User: The target is the ubiquitin-like protein ATG12 from Demospongiae: MASSTELSSVASPNPSESDDKIVLSLRAAGNAPQLKHKKFAVEKDRSVAWVVQWLCQKLKIEEGETMFVYVQQAFAPPLDTDLETLYKNYGTGDKLVLTYCKTQAWG

The starting design is an 88-residue minibinder: SNNSNGMGQTPRIMLENIQDQLREDRAKGLSPRIIRRLFRLARRAMRAYRRGDRRTLLRLLYRMRRLAKKLSRNALEMVEELIYAVEN

Backbone model:
Amino acid sequence: MASSTELSSVASPNPSESDDKIVLSLRAAGNAPQLKHKKFAVEKDRSVAWVVQWLCQKLKIEEGETMFVYVQQAFAPPLDTDLETLYKNYGTGDKLVLTYCKTQAWG
Amino acid sequence: SNNSNGMGQTPRIMLENIQDQLREDRAKGLSPRIIRRLFRLARRAMRAYRRGDRRTLLRLLYRMRRLAKKLSRNALEMVEELIYAVEN
Repeated sequence: MASSTELSSVASPNPSESDDKIVLSLRAAGNAPQLKHKKFAVEKDRSVAWVVQWLCQKLKIEEGETMFVYVQQAFAPPLDTDLETLYKNYGTGDKLVLTYCKTQAWG
Repeated sequence: SNNSNGMGQTPRIMLENIQDQLREDRAKGLSPRIIRRLFRLARRAMRAYRRGDRRTLLRLLYRMRRLAKKLSRNALEMVEELIYAVEN
């Protein structure tokens, strides 16, 4: 069987996979609602605060409720941290895993 | 600026989300035969996507749609979303 040895063909043009984006993998913890789609391409200059706002809108979190985001199972990054910085320091493979929770899930 | 969907999905990411859904359906005890076939088709679809073979990708996705109809509403909806993204 002939097989291609060229793996770099994944360079096909797909704007959502461009250098200005990263892939988030979003995991619910505690009593947070599950997302139907857990993985997304996001502009890498977005902040953690932006992700929190997006989650609240998507999950219909009410005004008296809170949403916390932390890197994997370790810590909550400052809200003004950009996703590129988090990816460089905490990414795994081609993804950055973020865990979200309505309460302080690390507790 | 306030595009509420600043989070996108490429066809690769959509295929990965379909595989996540198949794992959930498997955990719920839904048809293992259909799920095994869908995983095989999803892997083939991923390879077709990576080599830029749009025609083969669509053909595989149409087969996936027929099977997903027999499995779960969420799996079907996710496959249909991907077909729409690839066609448009």

Where do they meet?

Expert: A binder loop and two helices lie against the target's Lys36 to Val42 stretch, with the loop also reaching target Trp50 and Trp54. All structures and changes in binding described here are computed predictions, not laboratory measurements.

User: The starting design is the baseline, and the first candidate is M7V+N17D. What happens?

Expert: Binder Met7 nestles among target Phe40, Val42, Trp50 and Trp54, while binder Asn17 hydrogen-bonds to the target backbone at Lys38 and Lys39. The modelled interface deteriorates sharply, and no reliable pose emerges. Valine may lack the reach, and aspartate lacks asparagine's hydrogen-bond donor.

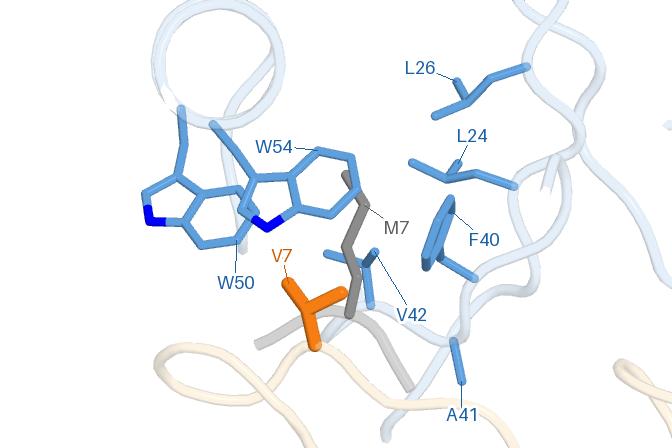
M7V, with the old side chain gray, the new one orange, and target residues including Phe40, Trp50 and Trp54 blue. These views use one predicted model apiece and draw its polar contacts as dashes; the discussion ignores those that don't recur across predictions.

User: What about Q9M+N74D?

Expert: Binder Gln9 rests on target His37, and binder Asn74 grazes target Lys36. The modelled interface improves, making this the baseline. Met9 reaches target Phe40 as well as His37, while Asp74 stays peripheral. The added nonpolar contact plausibly helps, despite two salt bridges lost elsewhere, but neither edit is tested alone.

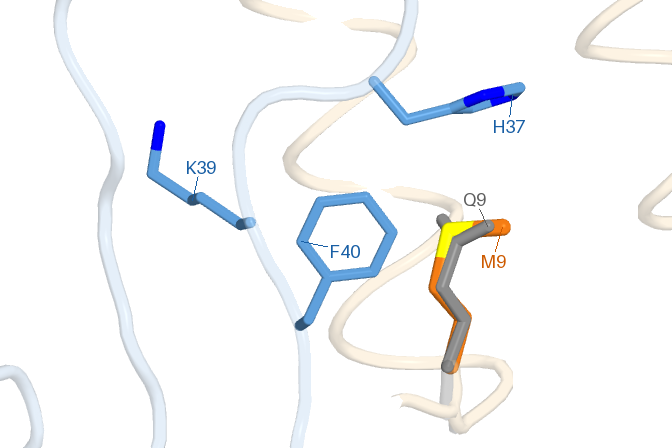
Q9M beside target His37, Lys39 and Phe40.

User: And G6F+M9I?

Expert: Binder Gly6 skims the target around Ala41 and Trp50; binder Met9 spans target His37 and Phe40. Here the modelled interface deteriorates greatly. Phe6 only brushes Trp50, and Ile9 loses Phe40. Bulk and branching may suit this loop poorly.

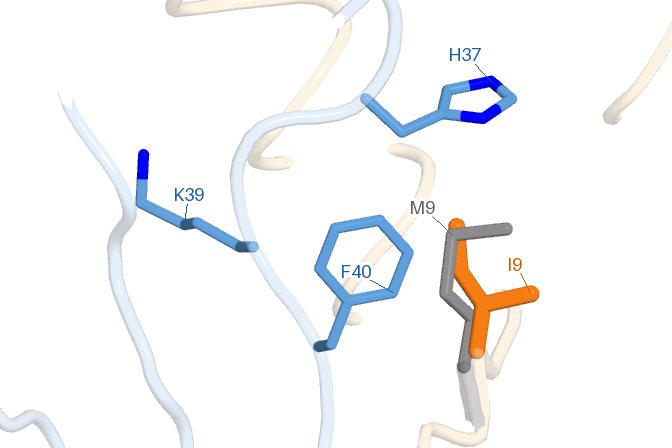
M9I near target His37 and Phe40.

User: How does M9I+N17Q fare?

Expert: This replaces binder Met9, on the target's aromatic rings, and Asn17, on its backbone. The modelled interface deteriorates severely, leaving the binder's placement uncertain. Glutamine may be too long for those hydrogen bonds, though Ile9 could also contribute.

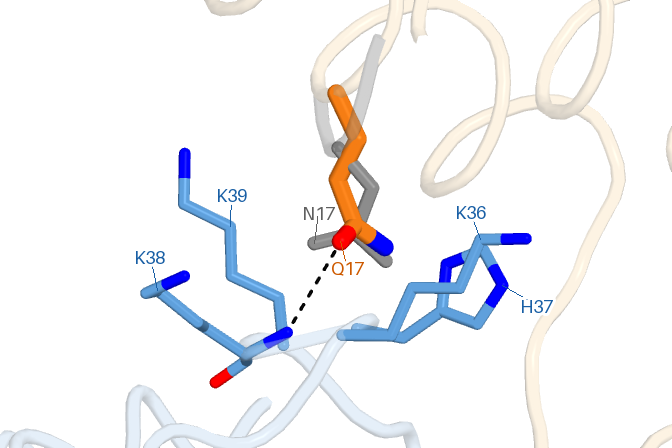
N17Q alongside target Lys36 through Lys39.

User: What does T10Q+R12I do?

Expert: Binder Thr10 lightly touches target Ser16 and Glu17, and binder Arg12 forms a salt bridge with target Asp94. The modelled interface deteriorates markedly. The binder shifts, with Ile12 against target Pro15 and Gln10 making only glancing contacts. Either the shift or the lost bridge could matter.

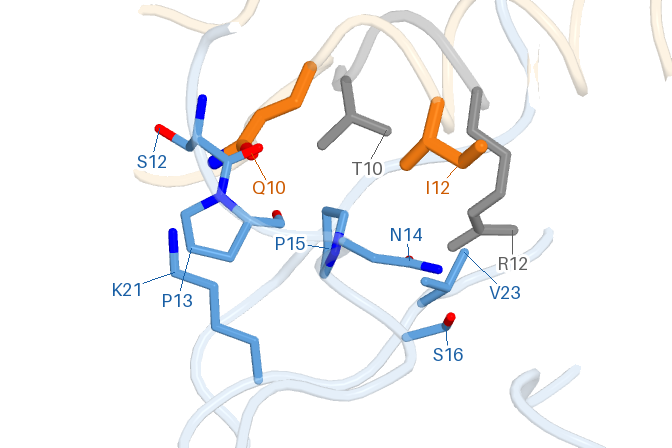
T10Q+R12I near target Pro13, Pro15 and Lys21.

User: And R12I+E81A?

Expert: Besides the binder's Arg12 bridge, this concerns its Glu81 hydrogen bond to target His37. The modelled interface holds about level, and the baseline stays. Ile12 meets target Pro15, Ala81 has no stable contact, and binder Met9 leaves target Phe40. Both polar links look dispensable, although new contacts from binder Thr10 and Glu16 may compensate.

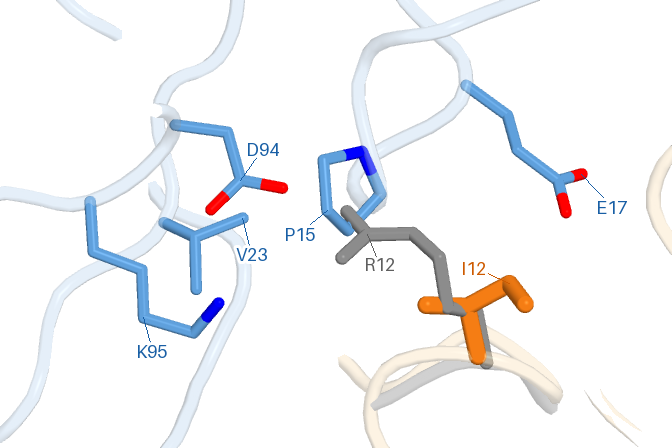
R12I with target Pro15, Asp94 and Lys95.

User: What comes of M7Q+G8A?

Expert: Binder Met7 occupies the hydrophobic patch, and binder Gly8 pairs backbone to backbone with target Ala41. The modelled interface deteriorates substantially. In a shifted pose, Ala8 preserves the pairing, but Gln7 loses target Val42 and Trp50. A polar amide probably suits that greasy surface badly.

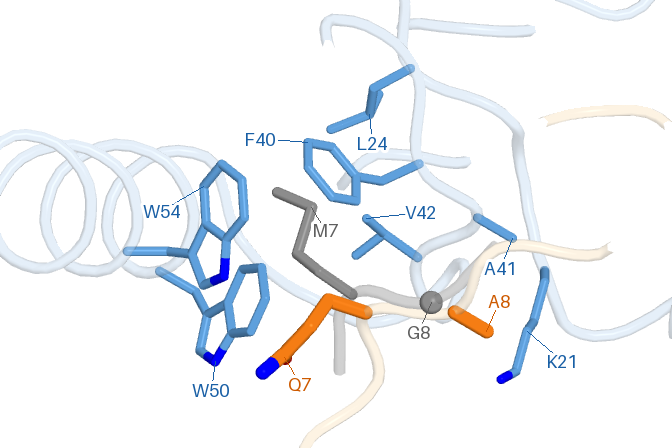
M7Q+G8A against target Phe40, Ala41, Trp50 and Trp54.

User: How about N17Q+E81S?

Expert: Binder Asn17 and Glu81 both contact target His37, with Asn17 also holding the adjacent backbone. The modelled interface deteriorates steeply, and no dependable pose remains. Since Glu81 was replaceable earlier, suspicion falls on the longer amide at 17.

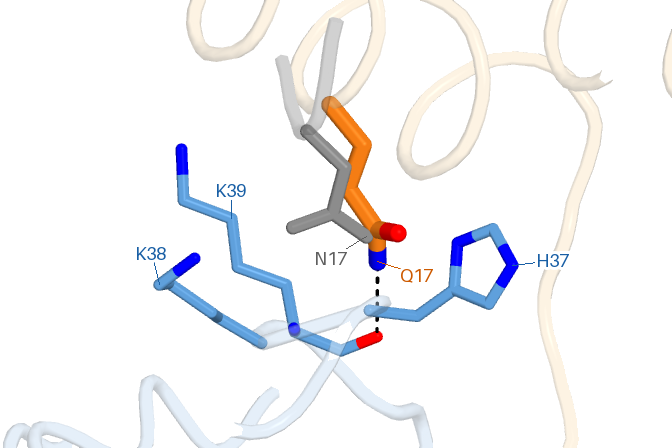
N17Q beside target His37, Lys38 and Lys39.

User: What of P11K+I13L?

Expert: Binder Pro11 has no lasting contact, whereas binder Ile13 sits against target Val23, Lys39, Phe40 and Ala41. The modelled interface deteriorates. Lys11 finds no partner, and Leu13 loses Lys39. Leucine's shape may fit less well, or proline may help start the helix.

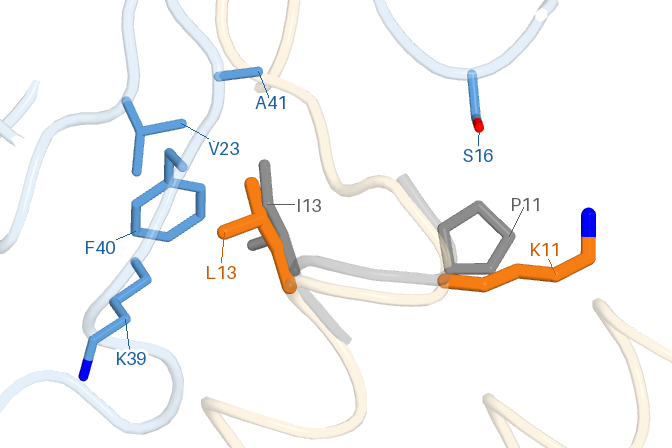
P11K+I13L near target Val23, Lys39 and Phe40.

User: And G6V+E16K?

Expert: Binder Gly6 lies lightly on the target, and binder Glu16 pairs with target Lys95, close to Asp94. The modelled interface deteriorates heavily, even though Lys16 bridges to Asp94 and leans on target Lys39. Val6 merely grazes the target tryptophans. These contacts don't explain the drop; lost loop flexibility might.

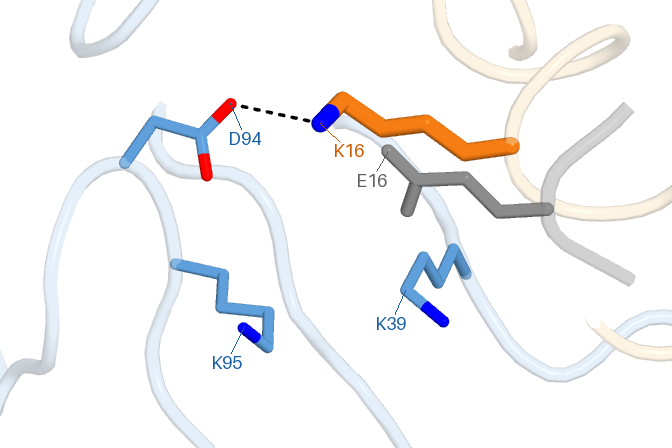
E16K among target Lys39, Asp94 and Lys95.

User: What happens with G8W+I13E?

Expert: Binder Gly8 and Ile13 both meet the target strand at Ala41. With these edits, the modelled interface deteriorates. The pose moves, Trp8 adds packing against target Lys21 and Ala41, and Glu13 keeps isoleucine's neighbours. A charge in that largely nonpolar spot is the likelier cost.

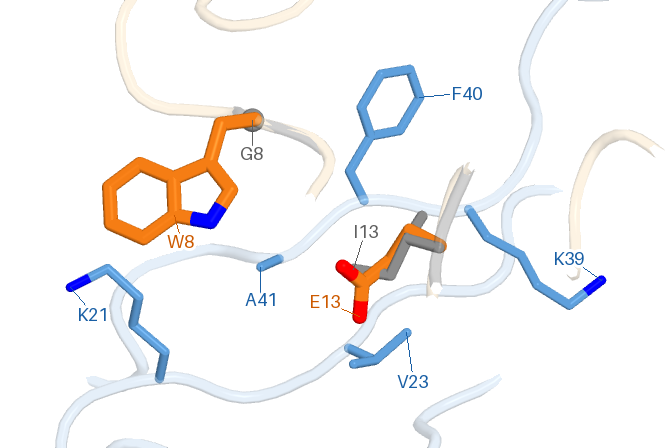
G8W+I13E with target Lys21, Val23 and Ala41.

User: And G8M+N17E?

Expert: Binder Gly8 and Asn17 each hydrogen-bond to the target backbone. The modelled interface deteriorates sharply. Both replacements keep those bonds, and Met8 reaches target Lys21, but the binder moves, losing contacts from its Glu24 and Met78. Accommodating the longer glutamate may displace the helices.

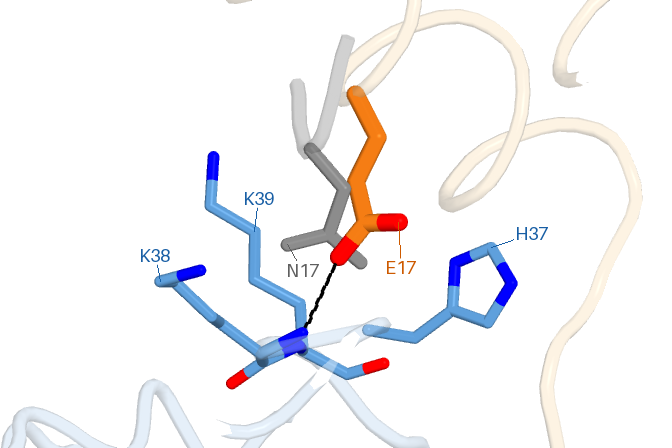
N17E facing target His37, Lys38 and Lys39.

User: How does I13E+D20W turn out?

Expert: Binder Ile13 lies across the target strands, and binder Asp20 forms a salt bridge with target Lys39. The modelled interface deteriorates severely, with no trustworthy placement. Burying a charge while removing a bridge could be doubly costly.

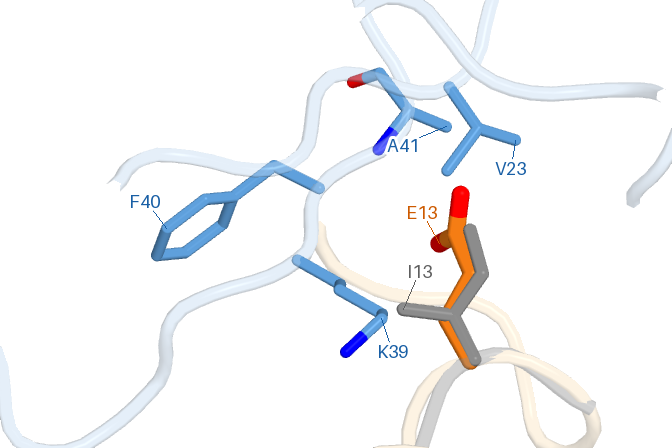
I13E overlaid on the baseline pose, near target Val23 and Phe40.

User: What about E77D+M78L?

Expert: Binder Glu77 pairs with target Lys36, and binder Met78 presses against target Lys36 and His37. For this candidate the modelled interface deteriorates. Leu78 retains both contacts, but Asp77 hardly reaches Lys36, suggesting that the acid's length matters.

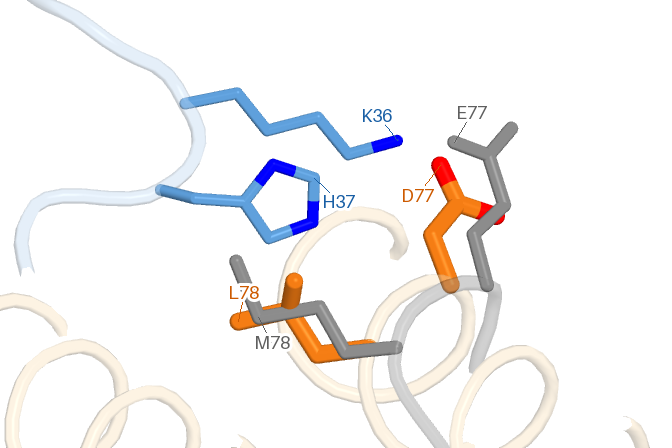
E77D+M78L beside target Lys36 and His37.

User: And T10H+N17Y?

Expert: Binder Thr10 brushes target Ser16 and Glu17, while binder Asn17 tucks against target His37 and Lys39. The modelled interface deteriorates greatly, and the pose is unresolved. Tyrosine probably cannot fit where the small amide does.

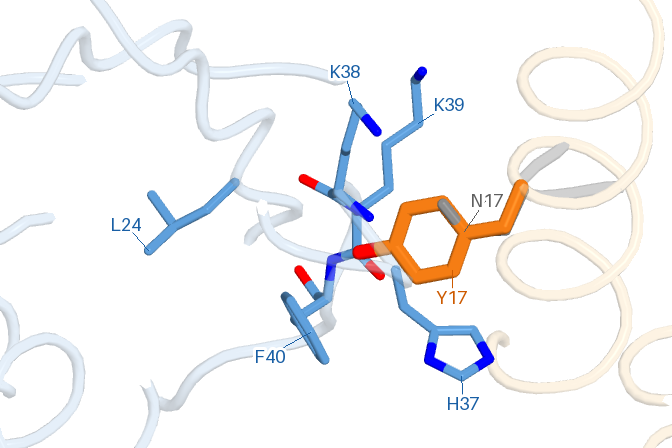
N17Y overlaid on the baseline pose, by target His37 through Phe40.

User: What follows from D74E+M78A?

Expert: Binder Asp74 skims target Lys36, and binder Met78 covers both it and His37. The modelled interface deteriorates by a wide margin. Neither replacement keeps a stable contact. Salt bridges appear elsewhere, but apparently cannot replace methionine's packing.

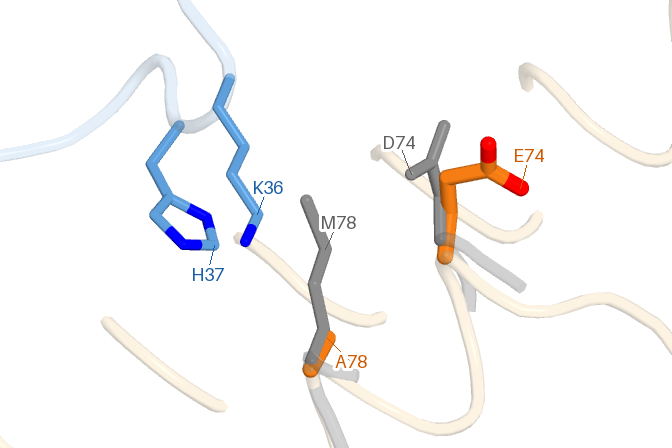
D74E+M78A near target Lys36 and His37.

User: How about G6D+E16P?

Expert: Binder Gly6 hovers near target Glu43 and Trp50, and binder Glu16 bridges to target Lys95. The modelled interface deteriorates drastically. Asp6 has no steady partner, Pro16 just grazes target Lys39, and the shifted binder loses its pairing with target Ala41. Proline may distort the helix, and aspartate may unsettle the loop.

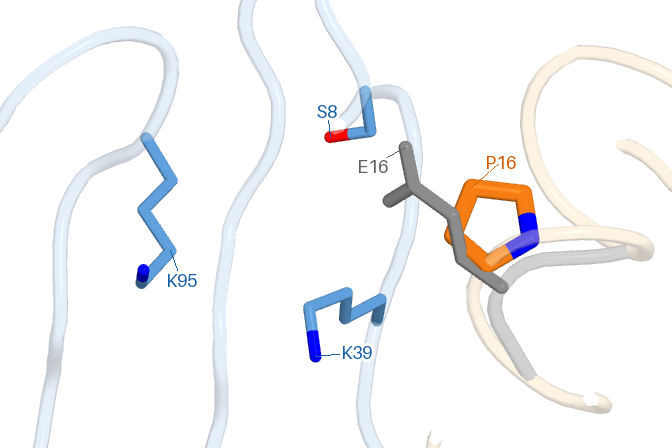
E16P with target Lys39 and Lys95.

User: And G8Y+R12Y?

Expert: Binder Gly8 pairs with target Ala41, and binder Arg12 with target Asp94. The modelled interface improves, so this becomes the baseline. In an adjusted pose, Tyr8 keeps the backbone bond, lies against target Lys21, Ala41 and Glu43, and hydrogen-bonds to Glu43. Tyr12 has no persistent contact, so Tyr8's ring and hydroxyl are the likelier help, though the edits aren't separated.

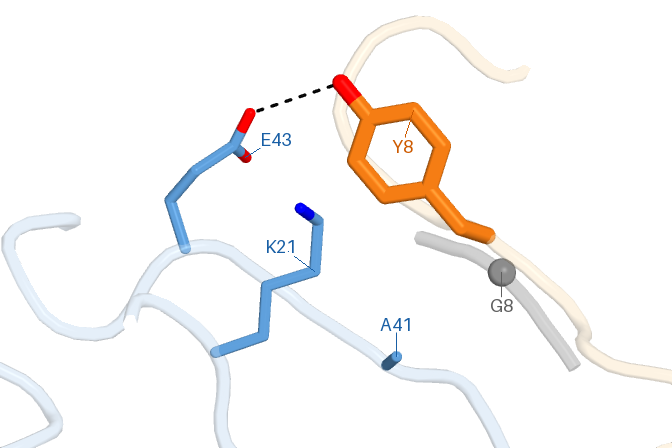
G8Y among target Lys21, Ala41 and Glu43.

User: What does M9H+N17D do?

Expert: Binder Met9 touches target His37 and Phe40, and binder Asn17 holds the backbone between them. The modelled interface deteriorates steeply. The binder shifts; His9 keeps both neighbours, while Asp17 trades the backbone bonds for a salt bridge with target Lys39, seemingly a poor exchange.

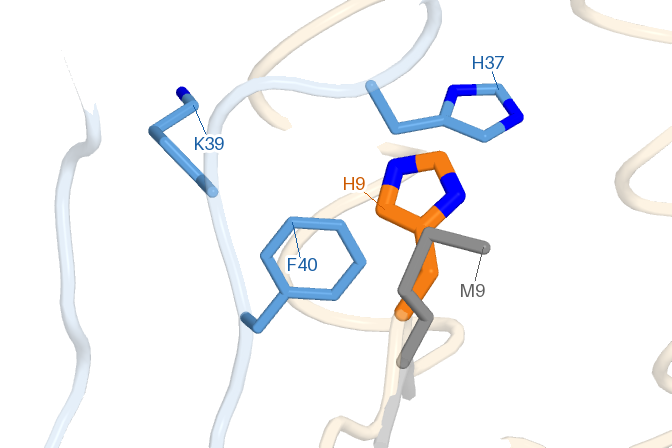
M9H beside target His37 and Phe40.

User: Which design is best overall?

Expert: The one carrying G8Y+Q9M+R12Y+N74D: SNNSNGMYMTPYIMLENIQDQLREDRAKGLSPRIIRRLFRLARRAMRAYRRGDRRTLLRLLYRMRRLAKKLSRDALEMVEELIYAVEN

Its modelled interface is confidently predicted and improves greatly on the start.

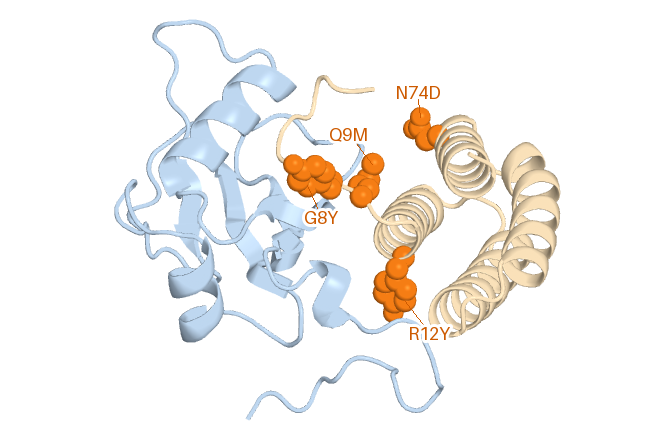
The final complex, with the target pale blue, the binder pale orange and the changed side chains as orange spheres.

User: What does this target want from a binder?

Expert: The predictions favor a loop paired with the target backbone at Ala41, flanked by nonpolar packing. On the binder, that means flexible methionines at 7, for the patch around target Trp50 and Trp54, and at 9, for target His37 and Phe40. Tyrosine suits position 8, isoleucine 13, and a sizeable hydrophobic side chain 78. Asparagine appears to fit best at 17, since every candidate replacing it fares far worse, although always with another edit. Binder acids at 16, 20, 24 and 77 complement target Lys95, Lys39, Lys38 and Lys36, respectively.

With the caution that all edits come in pairs, the predictions disfavor replacing binder Gly6, short or polar side chains at 7, isoleucine at 9, charge at 13, proline or lysine at 16, a shorter acid at 77 and alanine at 78.